# Mutating an antibody Fv against a Ligilactobacillus diphosphokinase

The starting design was an antibody Fv seated, mainly through VH, on a patch of helix, loop and strand in Ligilactobacillus 2-amino-4-hydroxy-6-hydroxymethyldihydropteridine diphosphokinase.

Target: MKEINIVYLSLGTNLGNKVLNLKKIIKAFEDDPQIEILKKSSVFETSPVGGIEQDNFYNMVIKICTTYSPNELLKVIHLIEKQLKRIRNIRWGPRTADIDMLTFNNQEISTSCLKIPHPEMLNRLFVLKPLLEITHSAFYSYEKLKQAEKKILQNDDQKIINKGALK

Starting design: VH: QVQLVESGGGLVQPGGSLRLSCAASGLTIVINAMNWVRQAPGKGLEWVSVIFTAGSTYYADSVKGRFTISRHNSKNTLYLEMNSLRPEDTAVYYCARAVGQLRYRLDVWGQGTTVTVSS VL: DIQLTQSPSSLSASVGDRVTITCQASQDISNYLNWYQQKPGKAPKLLIYDASKLHTGVPSRFSASGSGTDFTFTISSLQPEDIATYYCQHGKFTSTQPITFGGGTKVEIK

A model of the two together, with the target as the first chain:
């Protein structure tokens, strides 16, 4: 029997119908019999990063359990992103779907294709806010998340608006 | 509407080969867990094979080494390549989608295609 | 490997009768059991999932219960259109046997 893994994923989109794009990503995970969605954060609207003019992002974080390995899950993520016709020409450019693996159990992974915990997890309000919404003190590195959020809110002008649950 | 349509069945001699196809509309094969299930004449349902979204494949012991499940992204088509066919492989072959978030269920089925292995 | 034993293998009943079919798993599968209906000459159709939940559009005369190893499927008032073979199916994921079906129960009208 395969081991069940706990994973947190960041979902983002800034192209087209943003709510519909998030729903399509959620549907794709819900339909996969090796994945169960355990919790979904609210949707947050955020300013783009990277200095490229583009629309605001809608972002959320989900908690899943899965029998996929880290590399298998990465392949699934890439197939979903490709299916939603993600534009990959500009690192911070318009995206129909942007799915990032934040944590995989309590593992540390550093390969050419995958870094876990995600290197920017503590630097992005659009990750921290939804992640903190669905985690608690038993989560791996919970206190680090709280301190990172506090630091950003005091010293950075990243804008974020809670848009409520994905309807 | 979601629809699966199998094709490629027919009469084949023992030891022969056949490739089944399952064309999908209303769902995307490459991001779904896709299955083949067969039913011999007058018999029950027998699971044959699955391909998961990540590309991993699994087979029933009765077909392992002889059958290969695959898919084609741009054609949105599932395949079953059947080699070294035996009379006991005679069946209606269905393709089906599995969903269920670790609670596997087959919620969409095709109409089936018939394979007859006979001399 | 997980094996599913359905009982009975066939039955005959009158319209309006209560029909009960059982499915026994060779090991604990929690609530990971589904039920399918296959009418003659047709593809199978999902009726019940997760041991007890009705699939969309399934009439309320169909029900099921159970957990662990013992599962029951019931038609509260048999209708002529319920002539079919009914299959249970195990959905508890393993790397070697992700999907297993029971042997089926053929239901006929007297």
């Amino acid at each position: 029997m395969k081991e069940i893994n706990i994973v947190y994923l960041s979902l983002g989109t800034n192209l087209g119908n943003k709510v519909l794009n998030l729903k399509k990503i959620i549907k794709a995970f819900e339909d996969d019999p090796q994945i169960e969605i355990l919790k979904k954060s609210s949707v947050f609207e955020t300013s783009p990063v990277g200095g490229i003019e583009q629309d605001n992002f809608y972002n959320m974080v989900i908690k899943i359990c899965t029998t996929y390995s880290p590399n298998e899950l990465l392949k699934v993520i890439h197939l979903i992103e490709k299916q939603l016709k993600r534009i990959r020409n500009i690192r911070w450019g318009p995206r129909t779907a942007d799915i990032d693996m934040l944590t995989f159990n309590n593992q540390e992974i550093s390969t050419s294709c995958l870094k876990i915990p995600h290197p920017e997890m503590l630097n992005r309000l659009f990750v921290l806010k939804p992640l903190l919404e669905i985690t608690h003190s038993a989560f791996y590195s919970y206190e680090k998340l709280k301190q990172a959020e506090k630091k950003i809110l005091q010293n950075d002008d990243q804008k974020i608006i809670n848009k409520g649950a994905l309807k | 509407q979601v629809q699966l349509v199998e094709s490629g069945g027919g009469l084949v001699q023992p030891g022969g080969s056949l490739r089944l196809s399952c064309a999908a509309s209303g769902l995307t094969i490459v991001i779904n867990a896709m299955n083949w299930v067969r039913q011999a004449p007058g018999k029950g349902l027998e699971w044959v094979s699955v391909i998961f979204t990540a590309g991993s494949t699994y087979y029933a012991d009765s077909v392992k080494g002889r059958f290969t499940i695959s898919r084609h992204n741009s054609k949105n088509t599932l395949y079953l390549e059947m080699n070294s066919l035996r009379p006991e492989d005679t069946a209606v072959y269905y393709c089906a989608r599995a969903v269920g978030q670790l609670r596997y269920r087959l919620d969409v089925w095709g109409q089936g295609t018939t394979v007859t292995v006979s001399s | 490997d997980i094996q599913l034993t359905q009982s009975p293998s066939s039955l005959s009943a009158s319209v309006g009768d209560r029909v009960t079919i059982t499915c026994q798993a060779s090991q604990d599968i929690s609530n990971y059991l589904n039920w399918y209906q296959q009418k003659p000459g047709k593809a199978p159709k999902l009726l019940i999932y997760d041991a007890s939940k009705l699939h969309t559009g399934v009439p309320s005369r169909f029900s099921a219960s159970g957990s662990g190893t013992d599962f029951t499927f019931t038609i509260s008032s048999l209708q002529p259109e319920d002539i079919a073979t009914y299959y249970c199916q195990h959905g508890k994921f393993t790397s070697t046997q992700p999907i297993t079906f029971g042997g089926g129960t053929k239901v006929e009208i007297k």

Numbering is sequential along each chain; binder residues are marked VH or VL, and unmarked residues belong to the target. CDR-H1 and CDR-H2 lay against the helix running from E72 to Q83. VH A33, F52 and Y104 surrounded the target's P33, CDR-H3 followed the stretch from D31 to E36, and CDR-L3 reached K2. All structures and outcomes here were computed, with nothing measured experimentally.

## Variant 1: VH F52->E

VH F52->E left predicted binding about the same, so the starting design remained the incumbent, or best so far. This CDR-H2 ring had rested on P33 and Q34, whereas glutamate formed a salt bridge with K2. The ion pair may have offset the lost packing.

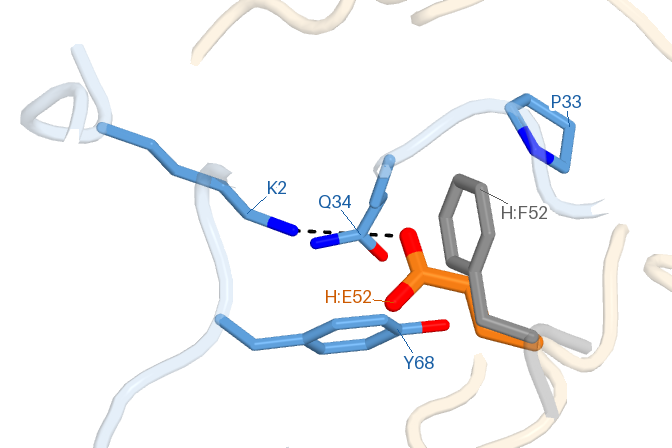
VH F52->E near K2, P33 and Q34, with the old side chain gray, the new one orange and target residues blue. Dashes in these pictures mark polar contacts in a single prediction; some don't hold up in repeat predictions, and the text doesn't count them.

## Variant 2: VH L102->M

VH L102->M came out level in the prediction and was not kept. Methionine exchanged contact with E36 for I35, C65 and T66, while retaining Q34 and the backbone hydrogen bond to P33. Either hydrophobic side chain apparently supported that CDR-H3 anchor.

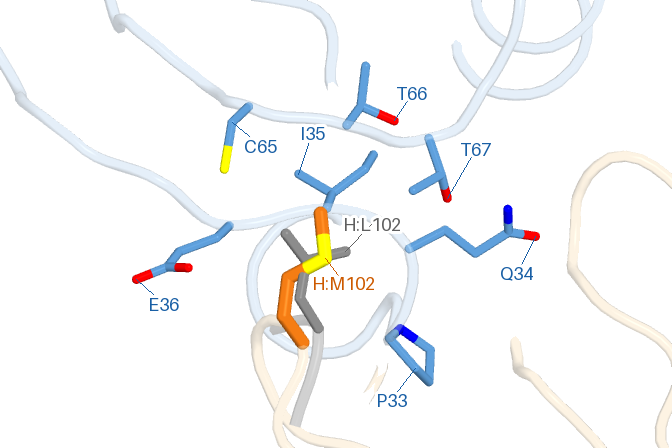
VH L102->M among P33, Q34, E36 and C65.

## Variant 3: VH A54->N

With VH A54->N, the Fv was predicted to bind worse. Both residues lay against Y68 and E72, so the contacts offered no clear cause, though the larger, polar amide may have fitted less comfortably.

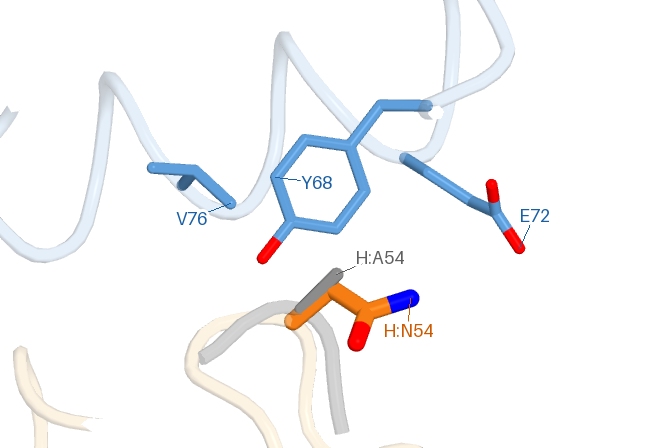
VH A54->N beside Y68, E72 and V76.

## Variant 4: VH R97->K and Y104->W

The modelled interface deteriorated with VH R97->K and Y104->W in CDR-H3. Lysine, despite its charge, did not reproduce arginine's salt bridge with D31. Tryptophan stayed on P33, but VH F52 lost its contact there and VH V99 left D31. Either mutation could have been responsible.

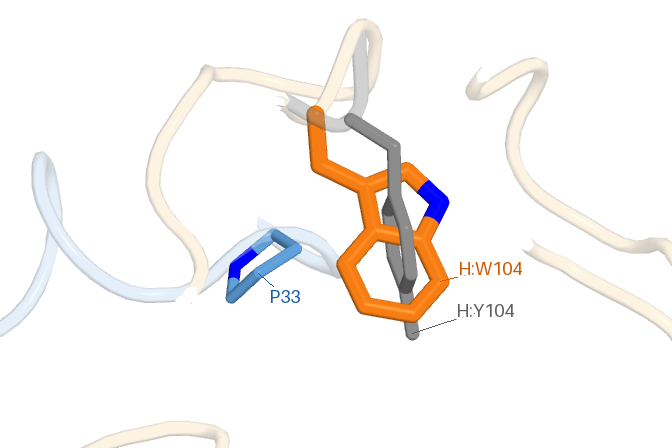
VH Y104->W next to P33.

## Variant 5: VH Y58->D

VH Y58->D was expected to enhance affinity and became the incumbent. Both side chains at this CDR-H2 position only grazed K2, so direct contacts did not explain the gain. Longer-range attraction between aspartate and lysine is one possibility.

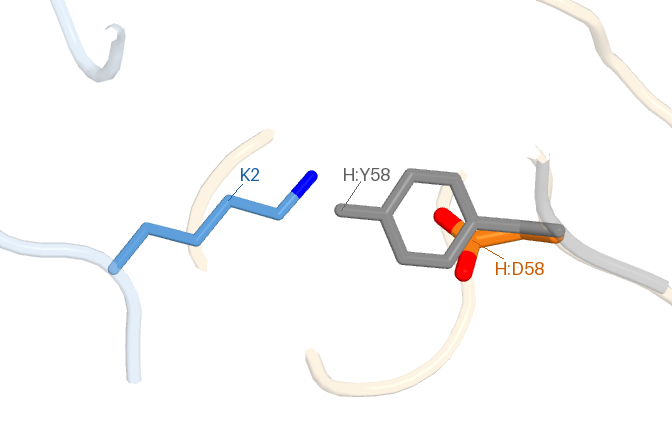
VH Y58->D near K2.

## Variant 6: VH Y104->A and VL S95->I

Together, VH Y104->A and VL S95->I came out ahead in the prediction, and both were carried forward. Alanine gave up the ring's contact with P33, while isoleucine, like serine, merely brushed the target's N-terminus.

The neighbours changed more. VH Q101 gained a hydrogen bond to the I37 backbone, VH L102 met I35, and VL F93 moved from K2 and T67 to P33. Removing the tyrosine may have let the loops resettle, but neither mutation was tested alone.

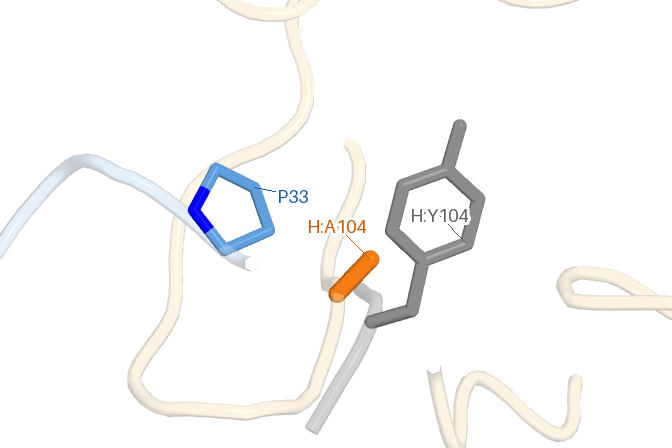
VH Y104->A beside P33.

## Variant 7: VH A98->F and Q101->H

The CDR-H3 pair VH A98->F and Q101->H was predicted to bind far worse. Phenylalanine made fuller contact with P33 than alanine had, and VH T53 gained a hydrogen bond to D32. Histidine stayed against E30 and E36 but lost the bond to the I37 backbone. That loss, or crowding by the phenyl ring, may have outweighed the additions.

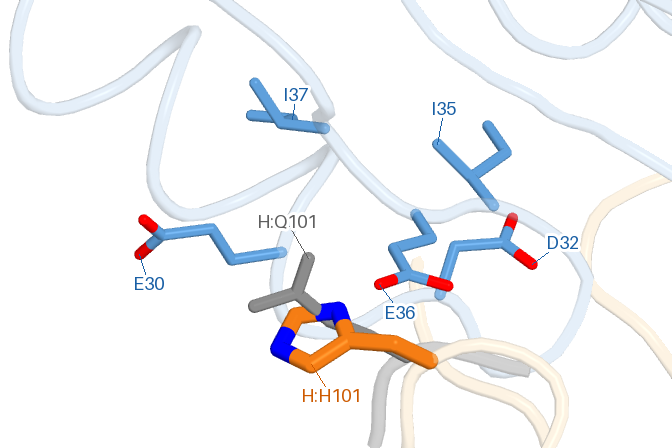
VH Q101->H near E30, E36 and I37.

## Variant 8: VL F93->K

VL F93->K made the Fv less likely to bind, by the model. Lysine still touched P33, but neighbouring VL T94 lost its backbone hydrogen bond with K2. An aromatic ring may hold CDR-L3 in place better than a flexible, positive side chain.

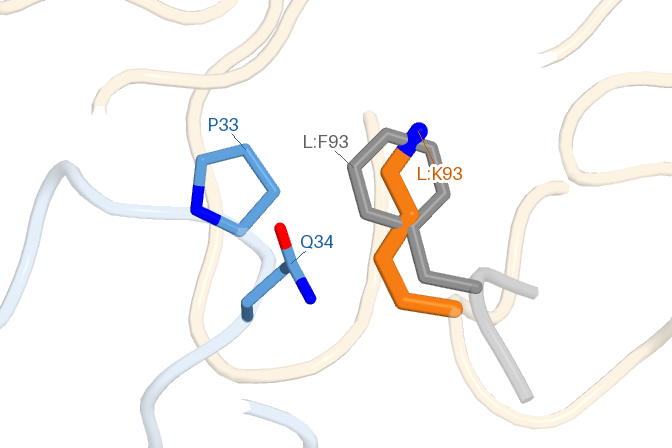
VL F93->K beside P33 and Q34.

## Variant 9: VH A54->R and G100->K

The variant carrying VH A54->R and G100->K fell far behind in the prediction, and could not be placed reliably on the target. In the incumbent, the alanine sat against Y68 and E72, and the glycine shared a backbone hydrogen bond with D31. A long, charged side chain could plausibly have disrupted either close approach.

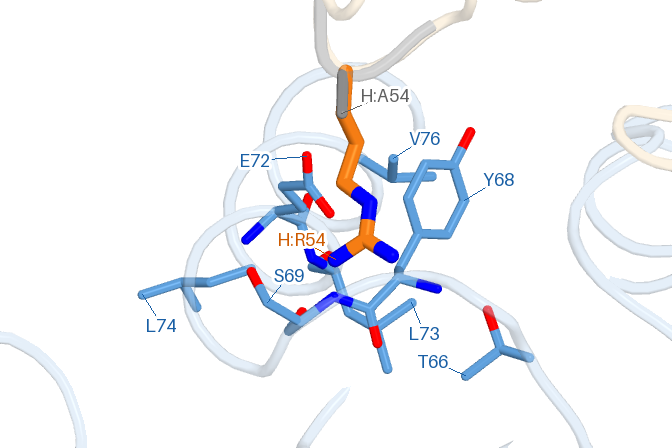
VH A54->R overlaid on the incumbent's pose, near Y68, E72 and V76.

## Variant 10: VH A54->Y

VH A54->Y alone was expected to reduce affinity sharply. Alanine's fit against Y68 and E72 gave way to an uncertain binding arrangement. Taken with the asparagine result, this suggested little spare room beside the helix.

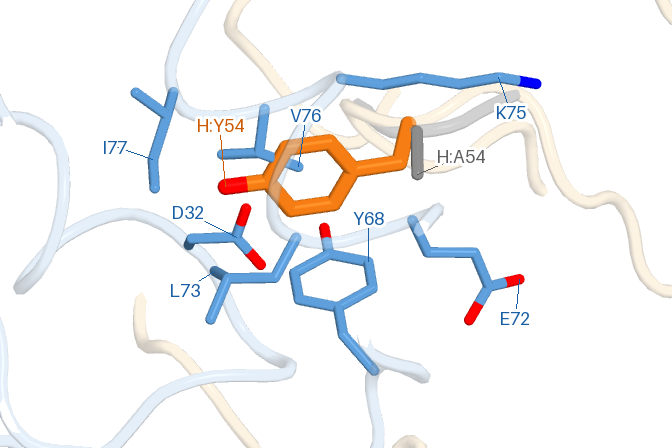
VH A54->Y superimposed on the incumbent's pose, among Y68, E72, K75 and V76.

## Variant 11: VL T96->N

Predicted binding worsened with VL T96->N. Neither residue made persistent contact with the target, leaving the result unexplained. An indirect effect on the shape of CDR-L3 is conceivable.

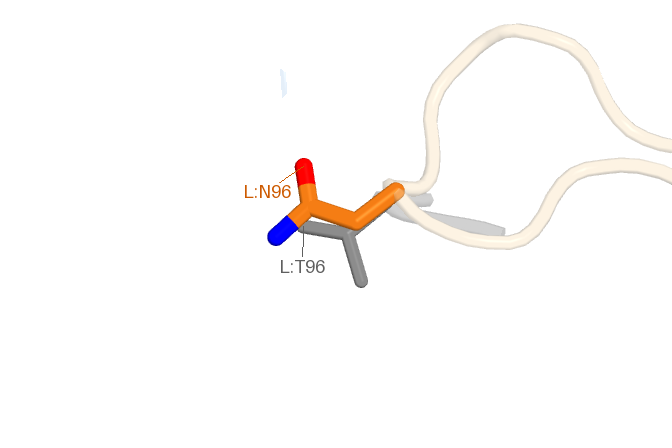
VL T96->N, with no target residue near enough to draw.

## Variant 12: VH F52->A, VH S56->N and VL F93->Y

The modelled interface improved with VH F52->A, VH S56->N and VL F93->Y, and this variant became the incumbent. In CDR-H2, alanine largely withdrew from Q34, while asparagine hydrogen-bonded to Q34 and leaned on E72, both of which serine had only skimmed. The VL tyrosine covered Q34 as well as P33.

Elsewhere, framework residue VH N73 gained a hydrogen bond to R86, VH L102 added a backbone bond with I35, and VH A104 reached P33, although VH V30 left L79. The benefit may have come from this broader reseating, and could not be assigned to one mutation.

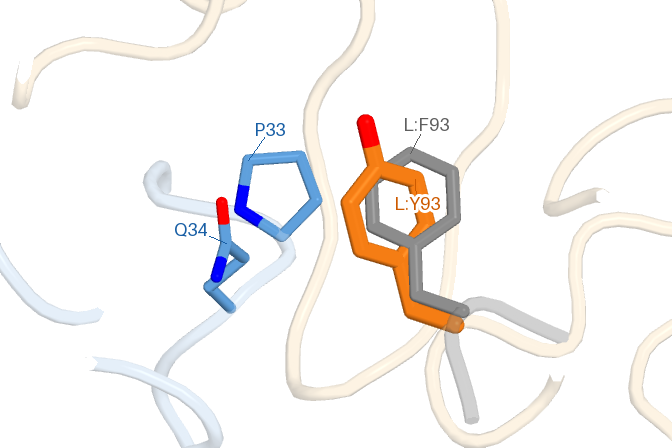
VL F93->Y next to P33 and Q34.

## Variant 13: VH A54->Y

On the new incumbent, VH A54->Y was predicted to bind far worse. Alanine had still nestled against Y68 and E72, and tyrosine again left no dependable pose. Shrinking nearby VH residue 52 had apparently not made room for a ring here.

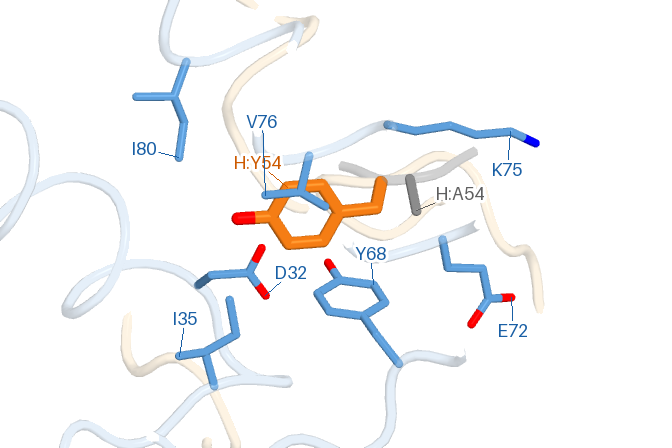
VH A54->Y laid onto the incumbent's pose, near D32, Y68, E72 and V76.

## Variant 14: VH N56->G and VL T94->S

VH N56->G with VL T94->S came out behind in the prediction. Glycine lost asparagine's contacts with Q34 and E72, while serine lacked threonine's packing against I4 and its backbone bond with K2. The VH N73 and A104 contacts also disappeared, though VH V30 regained L79 and VH T53 bonded to D32. Trimming either side chain may have loosened the fit.

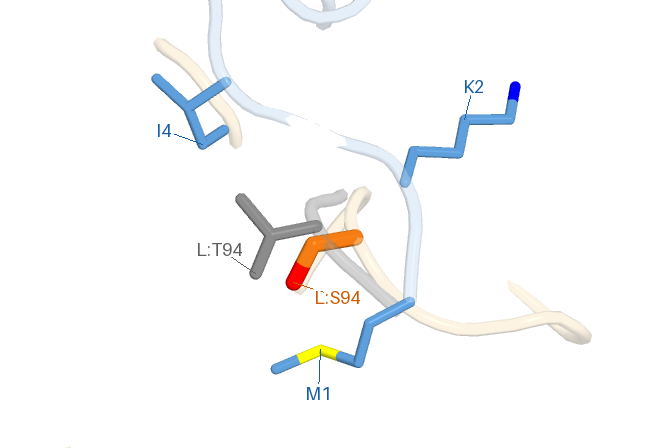
VL T94->S beside M1, K2 and I4.

## Variant 15: VH T53->H and V99->F

By the model, VH T53->H and V99->F made binding far less likely. Threonine had rested on V76 and valine on D31, but the variant's position was too uncertain for contacts to be read. One or both rings may have been too bulky.

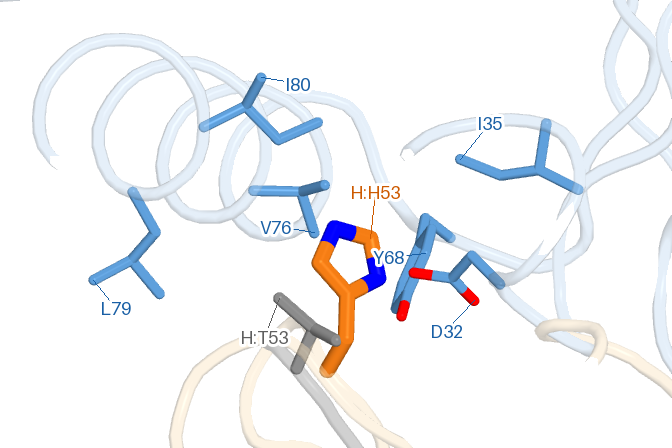
VH T53->H overlaid on the incumbent's pose, near D32, V76 and L79.

## Variant 16: VL Y93->F

The reversion VL Y93->F made no appreciable difference to predicted binding, and tyrosine was retained. Both rings covered P33 and Q34. The hydroxyl thus seemed dispensable, pointing to the VH mutations as the likelier source of the gain in variant 12.

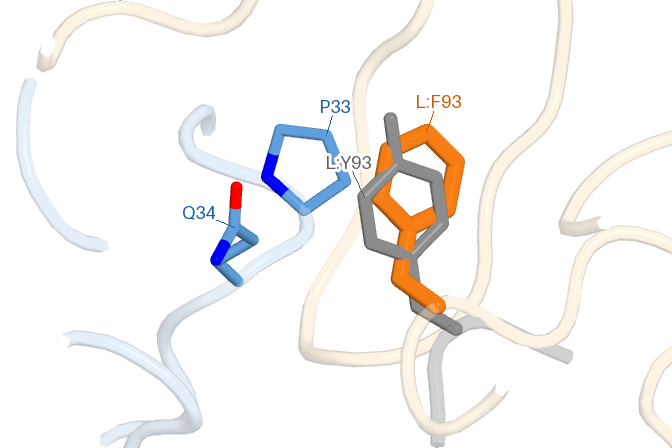
VL Y93->F beside P33 and Q34.

## The final design

Variant 12 was the best overall, with a confidently modelled interface, and was predicted to bind far better than the start. It carried VH F52->A, S56->N, Y58->D and Y104->A, together with VL F93->Y and S95->I. In this complex, VH D58 formed a salt bridge with K2.

Final design: VH: QVQLVESGGGLVQPGGSLRLSCAASGLTIVINAMNWVRQAPGKGLEWVSVIATAGNTDYADSVKGRFTISRHNSKNTLYLEMNSLRPEDTAVYYCARAVGQLRARLDVWGQGTTVTVSS VL: DIQLTQSPSSLSASVGDRVTITCQASQDISNYLNWYQQKPGKAPKLLIYDASKLHTGVPSRFSASGSGTDFTFTISSLQPEDIATYYCQHGKYTITQPITFGGGTKVEIK

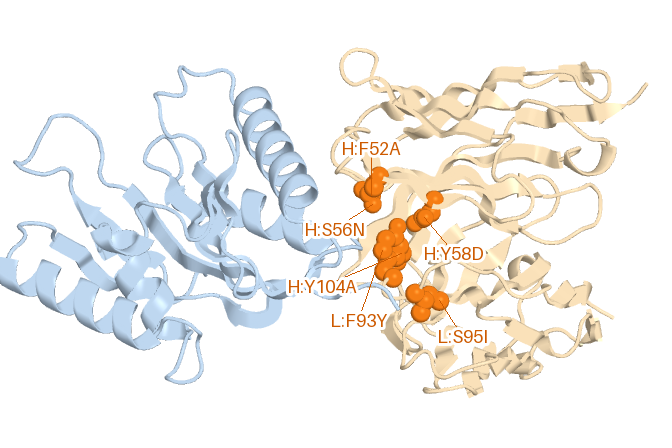
The final complex, with the target pale blue, the binder pale orange and side chains that differ from the start as orange spheres.

## What this target wants from a binder

The predictions favored a CDR-H3 that hydrogen-bonds along the target's backbone: VH G100 to D31, VH Q101 to I37, and VH L102 to P33 and I35. Leucine or methionine suited VH 102. Around P33 and Q34, they favored an aromatic ring at VL 93 and, as parts of combined mutations, alanines at VH 52 and 104 with a hydrogen-bonding asparagine at VH 56. Near K2, the preferred arrangement had an acidic VH 58 and a threonine at VL 94.

Along the helix, VH T28, I31 and T53 supplied contacts, and the clearest preference was for a small residue at VH 54, where every larger replacement fared worse. The predictions argued against bulk there, lysine at VL 93 and asparagine at VL 96. They also counselled caution in enlarging VH 53 or VH 98 to 101, although those positions were changed only in pairs.